# Nanobody edits against a YbhB/YbcL family protein

The target was a YbhB/YbcL family Raf kinase inhibitor-like protein from Pseudomonadota.

Target sequence: MKTLLTTALAVSTFCSASAMAATFTLTSQDIAEGHKMHRSFEYAGFGCQGDNLSPQLSWQNVPEGTKSFAITAYDPDAPTGSGWWHWSVINLPASLASLPRGADMTKLGAREMRNDYGQHAFGGACPPKGHGMHRYQFIVWALPEEKLALDENSSAALVGFMLNSMTLGKATLTATYVR

Starting nanobody, numbered sequentially along the chain: EVQLLESGGGLVQPGGSLRLSCAASGFTINDYMMSWVRQAPGKGPEWVSGIMPGVAIAYYADSVQGRFTISRDNSKNTLYLQMNSLRAEDTAVYYCARHSTSGTSSADGQQRYDSRGQGTLVTVSS

Co-folded model of the target and the binder:
Amino acid sequence: MKTLLTTALAVSTFCSASAMAATFTLTSQDIAEGHKMHRSFEYAGFGCQGDNLSPQLSWQNVPEGTKSFAITAYDPDAPTGSGWWHWSVINLPASLASLPRGADMTKLGAREMRNDYGQHAFGGACPPKGHGMHRYQFIVWALPEEKLALDENSSAALVGFMLNSMTLGKATLTATYVR
Amino acid sequence: EVQLLESGGGLVQPGGSLRLSCAASGFTINDYMMSWVRQAPGKGPEWVSGIMPGVAIAYYADSVQGRFTISRDNSKNTLYLQMNSLRAEDTAVYYCARHSTSGTSSADGQQRYDSRGQGTLVTVSS
Repeated sequence: MKTLLTTALAVSTFCSASAMAATFTLTSQDIAEGHKMHRSFEYAGFGCQGDNLSPQLSWQNVPEGTKSFAITAYDPDAPTGSGWWHWSVINLPASLASLPRGADMTKLGAREMRNDYGQHAFGGACPPKGHGMHRYQFIVWALPEEKLALDENSSAALVGFMLNSMTLGKATLTATYVR
Repeated sequence: EVQLLESGGGLVQPGGSLRLSCAASGFTINDYMMSWVRQAPGKGPEWVSGIMPGVAIAYYADSVQGRFTISRDNSKNTLYLQMNSLRAEDTAVYYCARHSTSGTSSADGQQRYDSRGQGTLVTVSS
């Protein structure tokens, strides 16, 4: 009598919960990835009748070594050959994890650099009527310096170059707008 | 120091054309948002057209869209308004205006000007 012992090999599937580093992320209560913005964030002027408010922004999982943040808003679809910089903010304290709608950058110790409207402020969306949907890329930049030494009349493109060269990481939230 | 001098106004028949000029001095016109604003008799100021700094992107009020063209000649530091198919309703004093670099202006943009000229009168009448 041959007794066949069948050894069932139990293959345990270990669900490895990889301890993945959480990704530097930008979110908002006011704008959403791939969605049209409310008129609150439209420019006030040049036939645009919005409220010219900067949107609420929140970020999390900040890169190690961050000593300040910068914020930019950029339209790559503007018919300029080089886009349109709606907002460039530097020197935001590393203690911040959010900005309220219409945030006052002076009260936060930050600097609003000149945007492509020629203003040291947030400039809301004002795509030409009939041009179609434009993208508005909001980016938070984590930086290894507390303050940037930039001339007050530095172009938004120069600011963008500096941010790209020195950032520890960036997080992007892309909204849209059309008129 | 900053000066804006409008010219080219006059009397014209309905359907006619005029070109307004605005000679700028004391600043580089290409560095600023620039606008044409008009004021008809007994009315408040009305934004007509504007042009963005550094690029040839222009905006128009609905009342002039397709008839008026704003442009800039950087070599002459001069802003222009080509007005075609003129109507009696276009009768106004036309001002060239430089936008403020401050973001604290009112929501309608009309209170963001930091300089304007003395204006040039356009009269459209048969």

The structures and binding effects described here, however plausible, were computed and not measured.

## Leu52, Ser99, Phe107 and Thr112 in the binder

The binder received leucine in place of Met52, serine in place of His99, phenylalanine in place of Ala107 and threonine in place of Arg112. Met52 had rested against target Phe46, Trp84 and Tyr117, and His99 against target Phe46. Ala107 had grazed target Ala44, and Arg112 had hydrogen-bonded to target Tyr43.

Per the predictions, these edits appeared neutral, and the starting design remained the parent sequence. Leu52 kept methionine's partners and binder Pro53 gained target Trp84, while the other edited positions lost steady contact. Leucine probably filled the same hydrophobic role, and the lost contacts seemed dispensable in this combination.

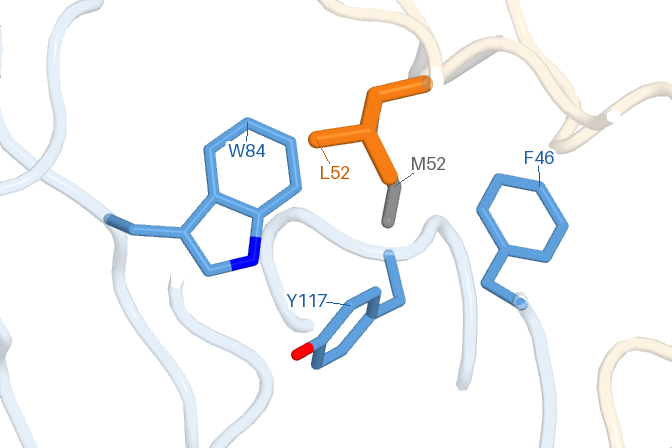
Leucine (orange) in place of binder Met52 (gray), with target Phe46, Trp84 and Tyr117 (blue). These views use one predicted model apiece and draw its polar contacts as dashes; only those that persist from model to model count as bonds in the text.

## Glutamate in place of Pro53

Glutamate went in place of binder Pro53, a CDR2 residue that had leaned on target Tyr117. Predicted affinity, with the parent sequence as reference, decreased sharply. No reliable binding pose emerged. A charge may have been costly beside the aromatic ring, or the loop may have needed proline's rigidity.

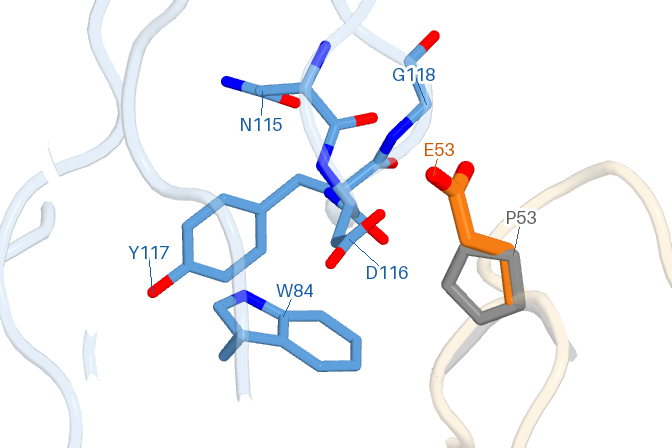
Glutamate in place of binder Pro53, overlaid on the parent pose, with target Trp84, Asp116 and Tyr117.

## Phe50, Trp59, Asn101 and Asp102 in the binder

This candidate carried phenylalanine in place of Gly50, tryptophan in place of Tyr59, asparagine in place of Thr101 and aspartate in place of Ser102. Gly50 and Ser102 had brushed target Phe46 and Gln119, respectively. Tyr59 had packed against target Phe46 and Cys126, hydrogen-bonding to the latter's backbone, and Thr101 had shared a backbone hydrogen bond with target His120.

The edits severely compromised modelled affinity, and the binder could not be placed with confidence. Larger rings may have crowded target Phe46, although no edit was isolated.

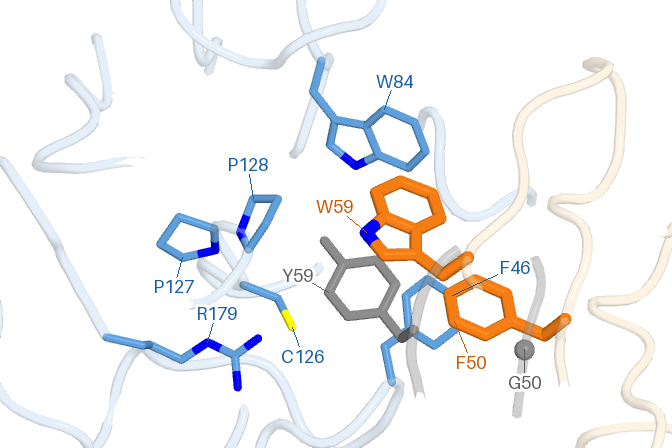
Tryptophan in place of binder Tyr59 and phenylalanine in place of Gly50, with target Phe46, Trp84 and Cys126.

## Isoleucine in place of Val55

Isoleucine went in place of binder Val55, which had sat in CDR2 against target Thr80 and Trp84. In the computation, this appeared to compromise binding heavily. No trustworthy pose remained to explain why. Isoleucine is only a methylene larger, so the site may have had little spare room.

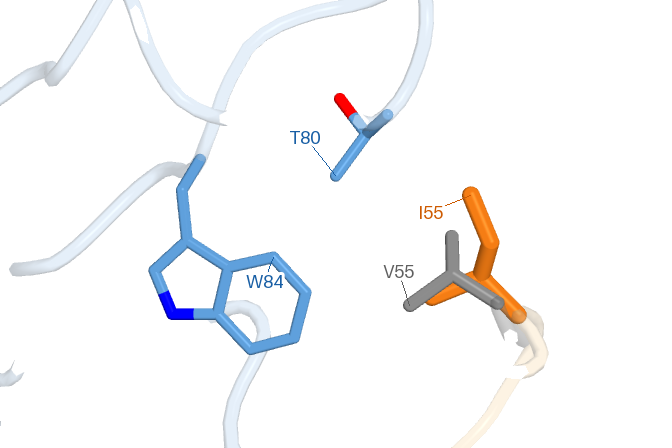
Isoleucine in place of binder Val55, with target Thr80 and Trp84.

## Arginine in place of Ser102

The binder's CDR3 took arginine in place of Ser102, which had only skimmed target Gln119. Predicted affinity increased over the parent sequence, and this candidate took over that role.

Arg102 also only skimmed target Gln119, and binder Val55 lost its packing against target Thr80. The contacts did not explain the gain.

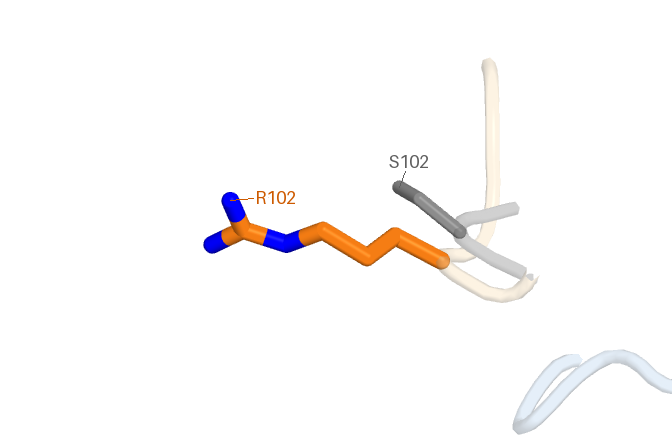
Arginine in place of binder Ser102, with no target residue near enough to draw.

## Gly31, Asn33, Tyr50 and Lys112 in the binder

The edits were glycine in place of Asp31, asparagine in place of Met33, tyrosine in place of Gly50 and lysine in place of Arg112. In CDR1, Asp31 had made a backbone hydrogen bond to target Arg114, and Met33 had nestled among target Tyr43, Phe46, Tyr117 and Gln119. Gly50 had grazed target Phe46, while Arg112 had hydrogen-bonded to the backbone of target Ala44.

The combination greatly compromised predicted affinity and gave no dependable pose. A polar residue at binder position 33 or a ring at 50 could each have disturbed the fit around target Phe46.

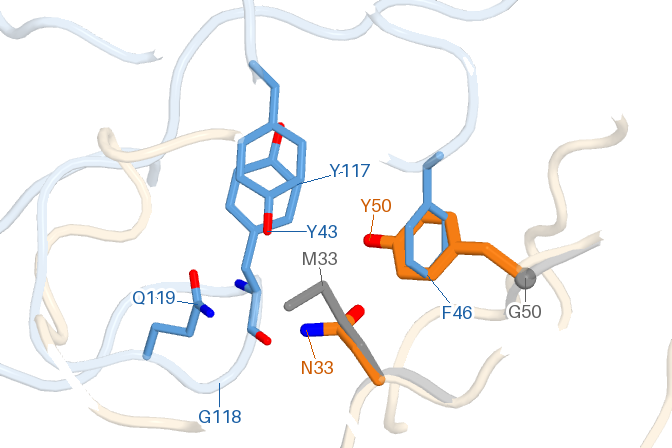
Asparagine in place of binder Met33 and tyrosine in place of Gly50, overlaid on the parent pose, with target Tyr43, Phe46 and Tyr117.

## Asn99, Arg101, Glu104 and Asp106 in the binder

CDR3 received asparagine in place of His99, arginine in place of Thr101, glutamate in place of Thr104 and aspartate in place of Ser106. His99 had contacted target Phe46, and Thr101 the backbone of target His120. Thr104 had brushed target Asn52, and Ser106 had rested on target Asp51.

Per the modelling, the set appeared to compromise binding. Asn99 hardly reached target Phe46, and Glu104 and Asp106 held no steady contact. Arg101 kept the backbone bond and added a hydrogen bond to the backbone of target Gly118, but lay near target Arg114. Binder Asp31 lost its bond to that target arginine, while binder Val55 regained target Thr80. Repulsion between the arginines may have contributed to the decline.

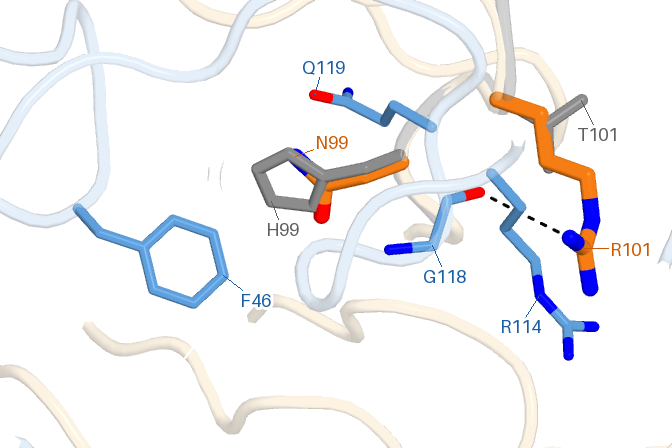
Arginine in place of binder Thr101 and asparagine in place of His99, with target Phe46, Arg114, Gly118 and Gln119.

## Lys104, Leu105, Asp106 and Met111 in the binder

This candidate had lysine in place of Thr104, leucine in place of Ser105, aspartate in place of Ser106 and methionine in place of Gln111. Thr104 had lightly touched target Asn52 and Ser106 had lain against target Asp51, while Ser105 and Gln111 had lacked stable partners.

Computed affinity increased relative to the parent sequence, and all four edits were carried forward. The pose shifted, with Leu105 settling on target Ala44. Met111 packed against target Tyr43 and Asn52 and formed a backbone-to-backbone hydrogen bond with target Ala44. Lys104 and Asp106 made no lasting contact, and binder Ile57 lost target Pro79. The added hydrophobic packing probably helped, though the edits' separate contributions were unresolved.

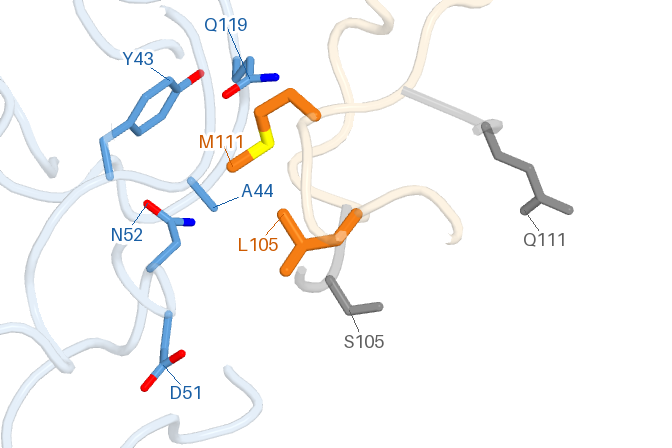
Leucine in place of binder Ser105 and methionine in place of Gln111, the earlier binder overlaid on this candidate's pose, with target Tyr43, Ala44 and Asn52.

## Arg33, Val52, Ser53 and Phe111 in the binder

The binder took arginine in place of Met33, valine in place of Met52, serine in place of Pro53 and phenylalanine in place of Met111. Between them, the first three had covered target Tyr43, Phe46, Trp84, Tyr117 and Gln119. Met111 had engaged target Tyr43, Ala44 and Asn52.

These edits badly compromised expected affinity, and no credible pose was found. Adding charge while shortening side chains plausibly disrupted packing against the target's aromatic patch.

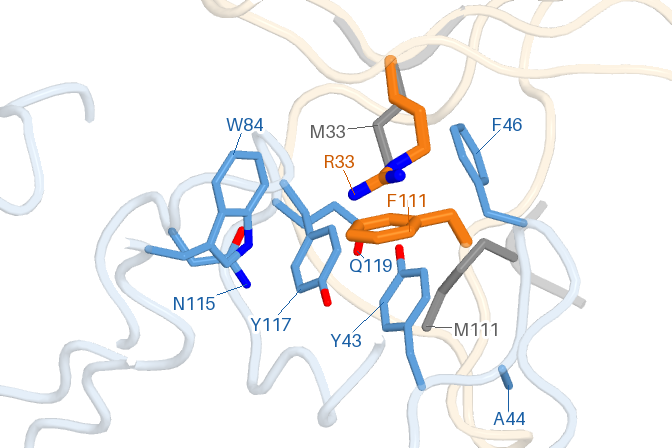
Arginine in place of binder Met33 and phenylalanine in place of Met111, overlaid on the parent pose, with target Tyr43, Ala44, Phe46 and Tyr117.

## Alanine in place of Met33

Alanine went in place of binder Met33, whose partners had been target Tyr43, Phe46, Tyr117 and Gln119. Per the predictions, this appeared to compromise binding severely.

Ala33 reached only target Phe46. This isolated edit suggested that methionine's long, flexible side chain was needed to fill the space among the rings.

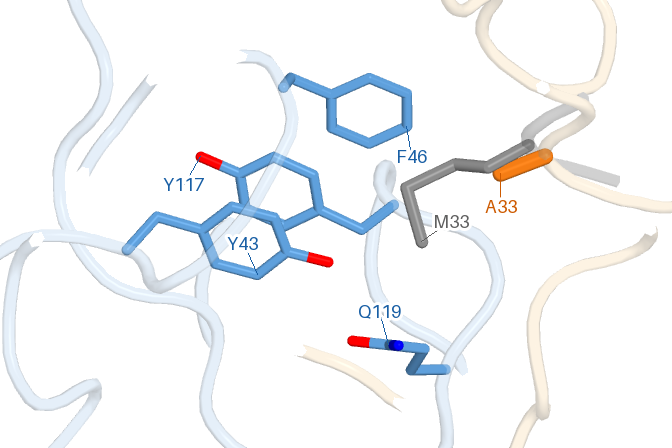
Alanine in place of binder Met33, with target Tyr43, Phe46, Tyr117 and Gln119.

## Met59, Gln103, Leu110 and Phe111 in the binder

The edits were methionine in place of Tyr59, glutamine in place of Gly103, leucine in place of Gln110 and phenylalanine in place of Met111. Tyr59 had engaged target Phe46 and Cys126, and Met111 target Tyr43, Ala44 and Asn52. Gly103 had skimmed target Asn52, Gln119 and Ala121, and Gln110 target Ala44, Gly45 and Phe46.

Modelled affinity fell far below that of the parent sequence. Met59 retained tyrosine's packing partners but, lacking a hydroxyl, lost the hydrogen bond to target Cys126. The other edited residues made no steady contact. Either the missing bond or the lost CDR3 contacts could have been responsible.

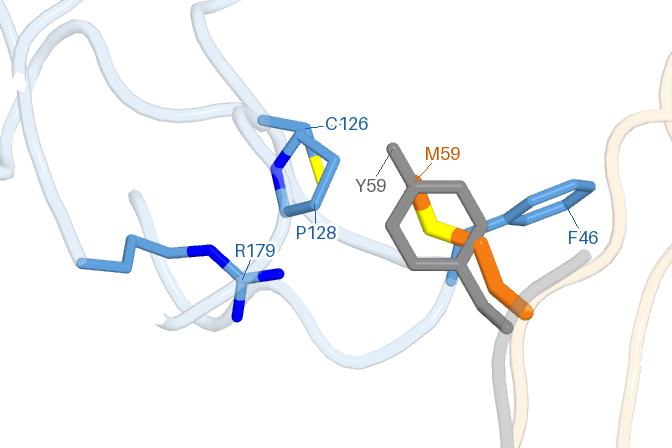
Methionine in place of binder Tyr59, with target Phe46, Cys126, Pro128 and Arg179.

## Tyrosine in place of Leu105

Tyrosine went in place of binder Leu105, which had rested on target Ala44. The edit strongly compromised predicted affinity.

Yet Tyr105 still packed against target Ala44 and also hydrogen-bonded to its backbone. Binder Arg102 gained a salt bridge with target Glu152, and binder Lys104 reached target Ala121. These added contacts left the loss unexplained.

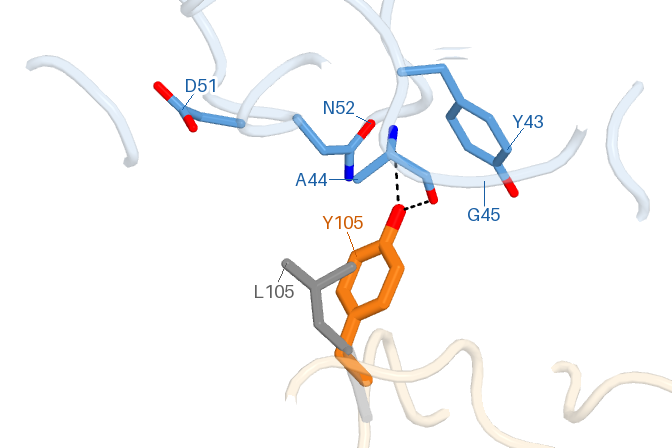
Tyrosine in place of binder Leu105, with target Tyr43, Ala44, Asp51 and Asn52.

## Asp35, Ile55, Leu59 and Lys103 in the binder

This candidate carried aspartate in place of Ser35, isoleucine in place of Val55, leucine in place of Tyr59 and lysine in place of Gly103. Ser35 had grazed target Phe46, and Gly103 target Asn52, Gln119 and Ala121. Val55 had lain against target Trp84, and Tyr59 had engaged target Phe46 and Cys126.

In the modelling, the edits appeared to compromise binding greatly, leaving the pose uncertain. Ile55 had already been damaging alone, and a charge near target Phe46 or the loss of tyrosine's hydrogen bond may have added to the cost.

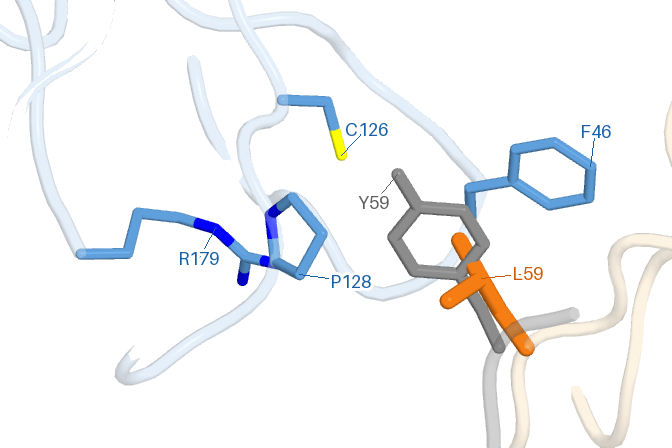
Leucine in place of binder Tyr59, with target Phe46, Cys126, Pro128 and Arg179.

## Phenylalanine in place of Ser35

CDR1 took phenylalanine in place of binder Ser35, which had just reached target Phe46. Predicted affinity, against the parent sequence, decreased steeply. No convincing pose resulted, possibly because the new ring took up space that target Phe46 needed.

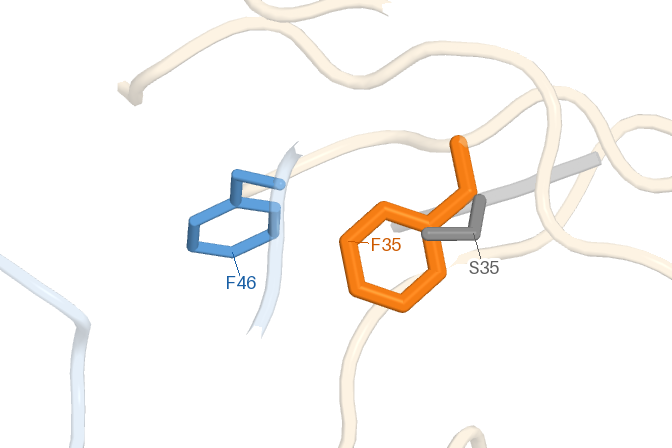
Phenylalanine in place of binder Ser35, with target Phe46.

## Serine in place of Arg102

Serine returned in place of binder Arg102, which by then had no steady target contact. The edit boosted computed affinity over the parent sequence and was kept.

Ser102 only brushed target His120 and Ala121, too little to explain the gain. Since arginine had been favored earlier, the preference probably depended on the surrounding CDR3 sequence and pose.

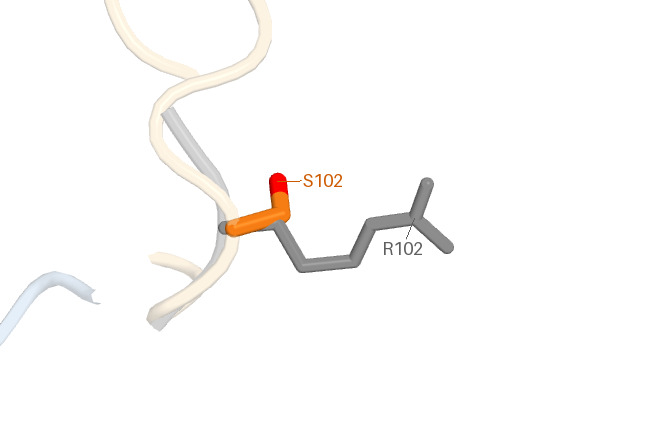
Serine in place of binder Arg102, with no target residue near enough to draw.

## The resulting design and the target's preferences

That last candidate was the best overall, with a confidently modelled interface and predicted binding far better than the start. It retained lysine in place of Thr104, leucine in place of Ser105, aspartate in place of Ser106 and methionine in place of Gln111.

Final sequence: EVQLLESGGGLVQPGGSLRLSCAASGFTINDYMMSWVRQAPGKGPEWVSGIMPGVAIAYYADSVQGRFTISRDNSKNTLYLQMNSLRAEDTAVYYCARHSTSGKLDADGQMRYDSRGQGTLVTVSS

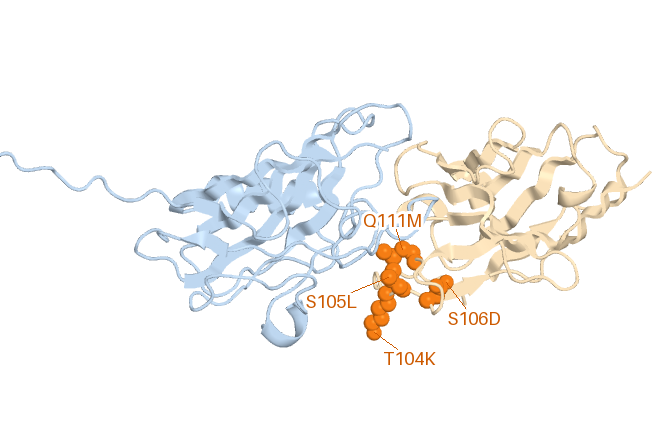
The final complex, with the target pale blue, the binder pale orange and side chains differing from the start as orange spheres.

The predictions favored close hydrophobic packing around target Tyr43, Phe46, Trp84 and Tyr117. In the binder, that meant a long nonpolar methionine at 33, proline at 53 and compact valine at 55, each supported by a single edit. Binder position 52 accepted methionine or, in one combination, leucine. Binder Tyr59 offered both a ring and a hydrogen bond to target Cys126, though it was never edited alone. Binder Trp47 against target Phe46 and Gly47, Ile57 against target Pro79, and Asp62 paired with target Lys129 went untested.

In the binder's CDR3, the predictions favored Leu105 and Met111 against target Tyr43, Ala44 and Asn52, with serine at 102 in that setting and Thr101 keeping its backbone bond to target His120. They disfavored alanine at binder position 33, phenylalanine at 35, glutamate at 53, isoleucine at 55 and tyrosine at 105. Less certainly, because the evidence came from combined edits, they argued against aromatic rings at binder positions 50 and 111 and a positive charge beside target Arg114.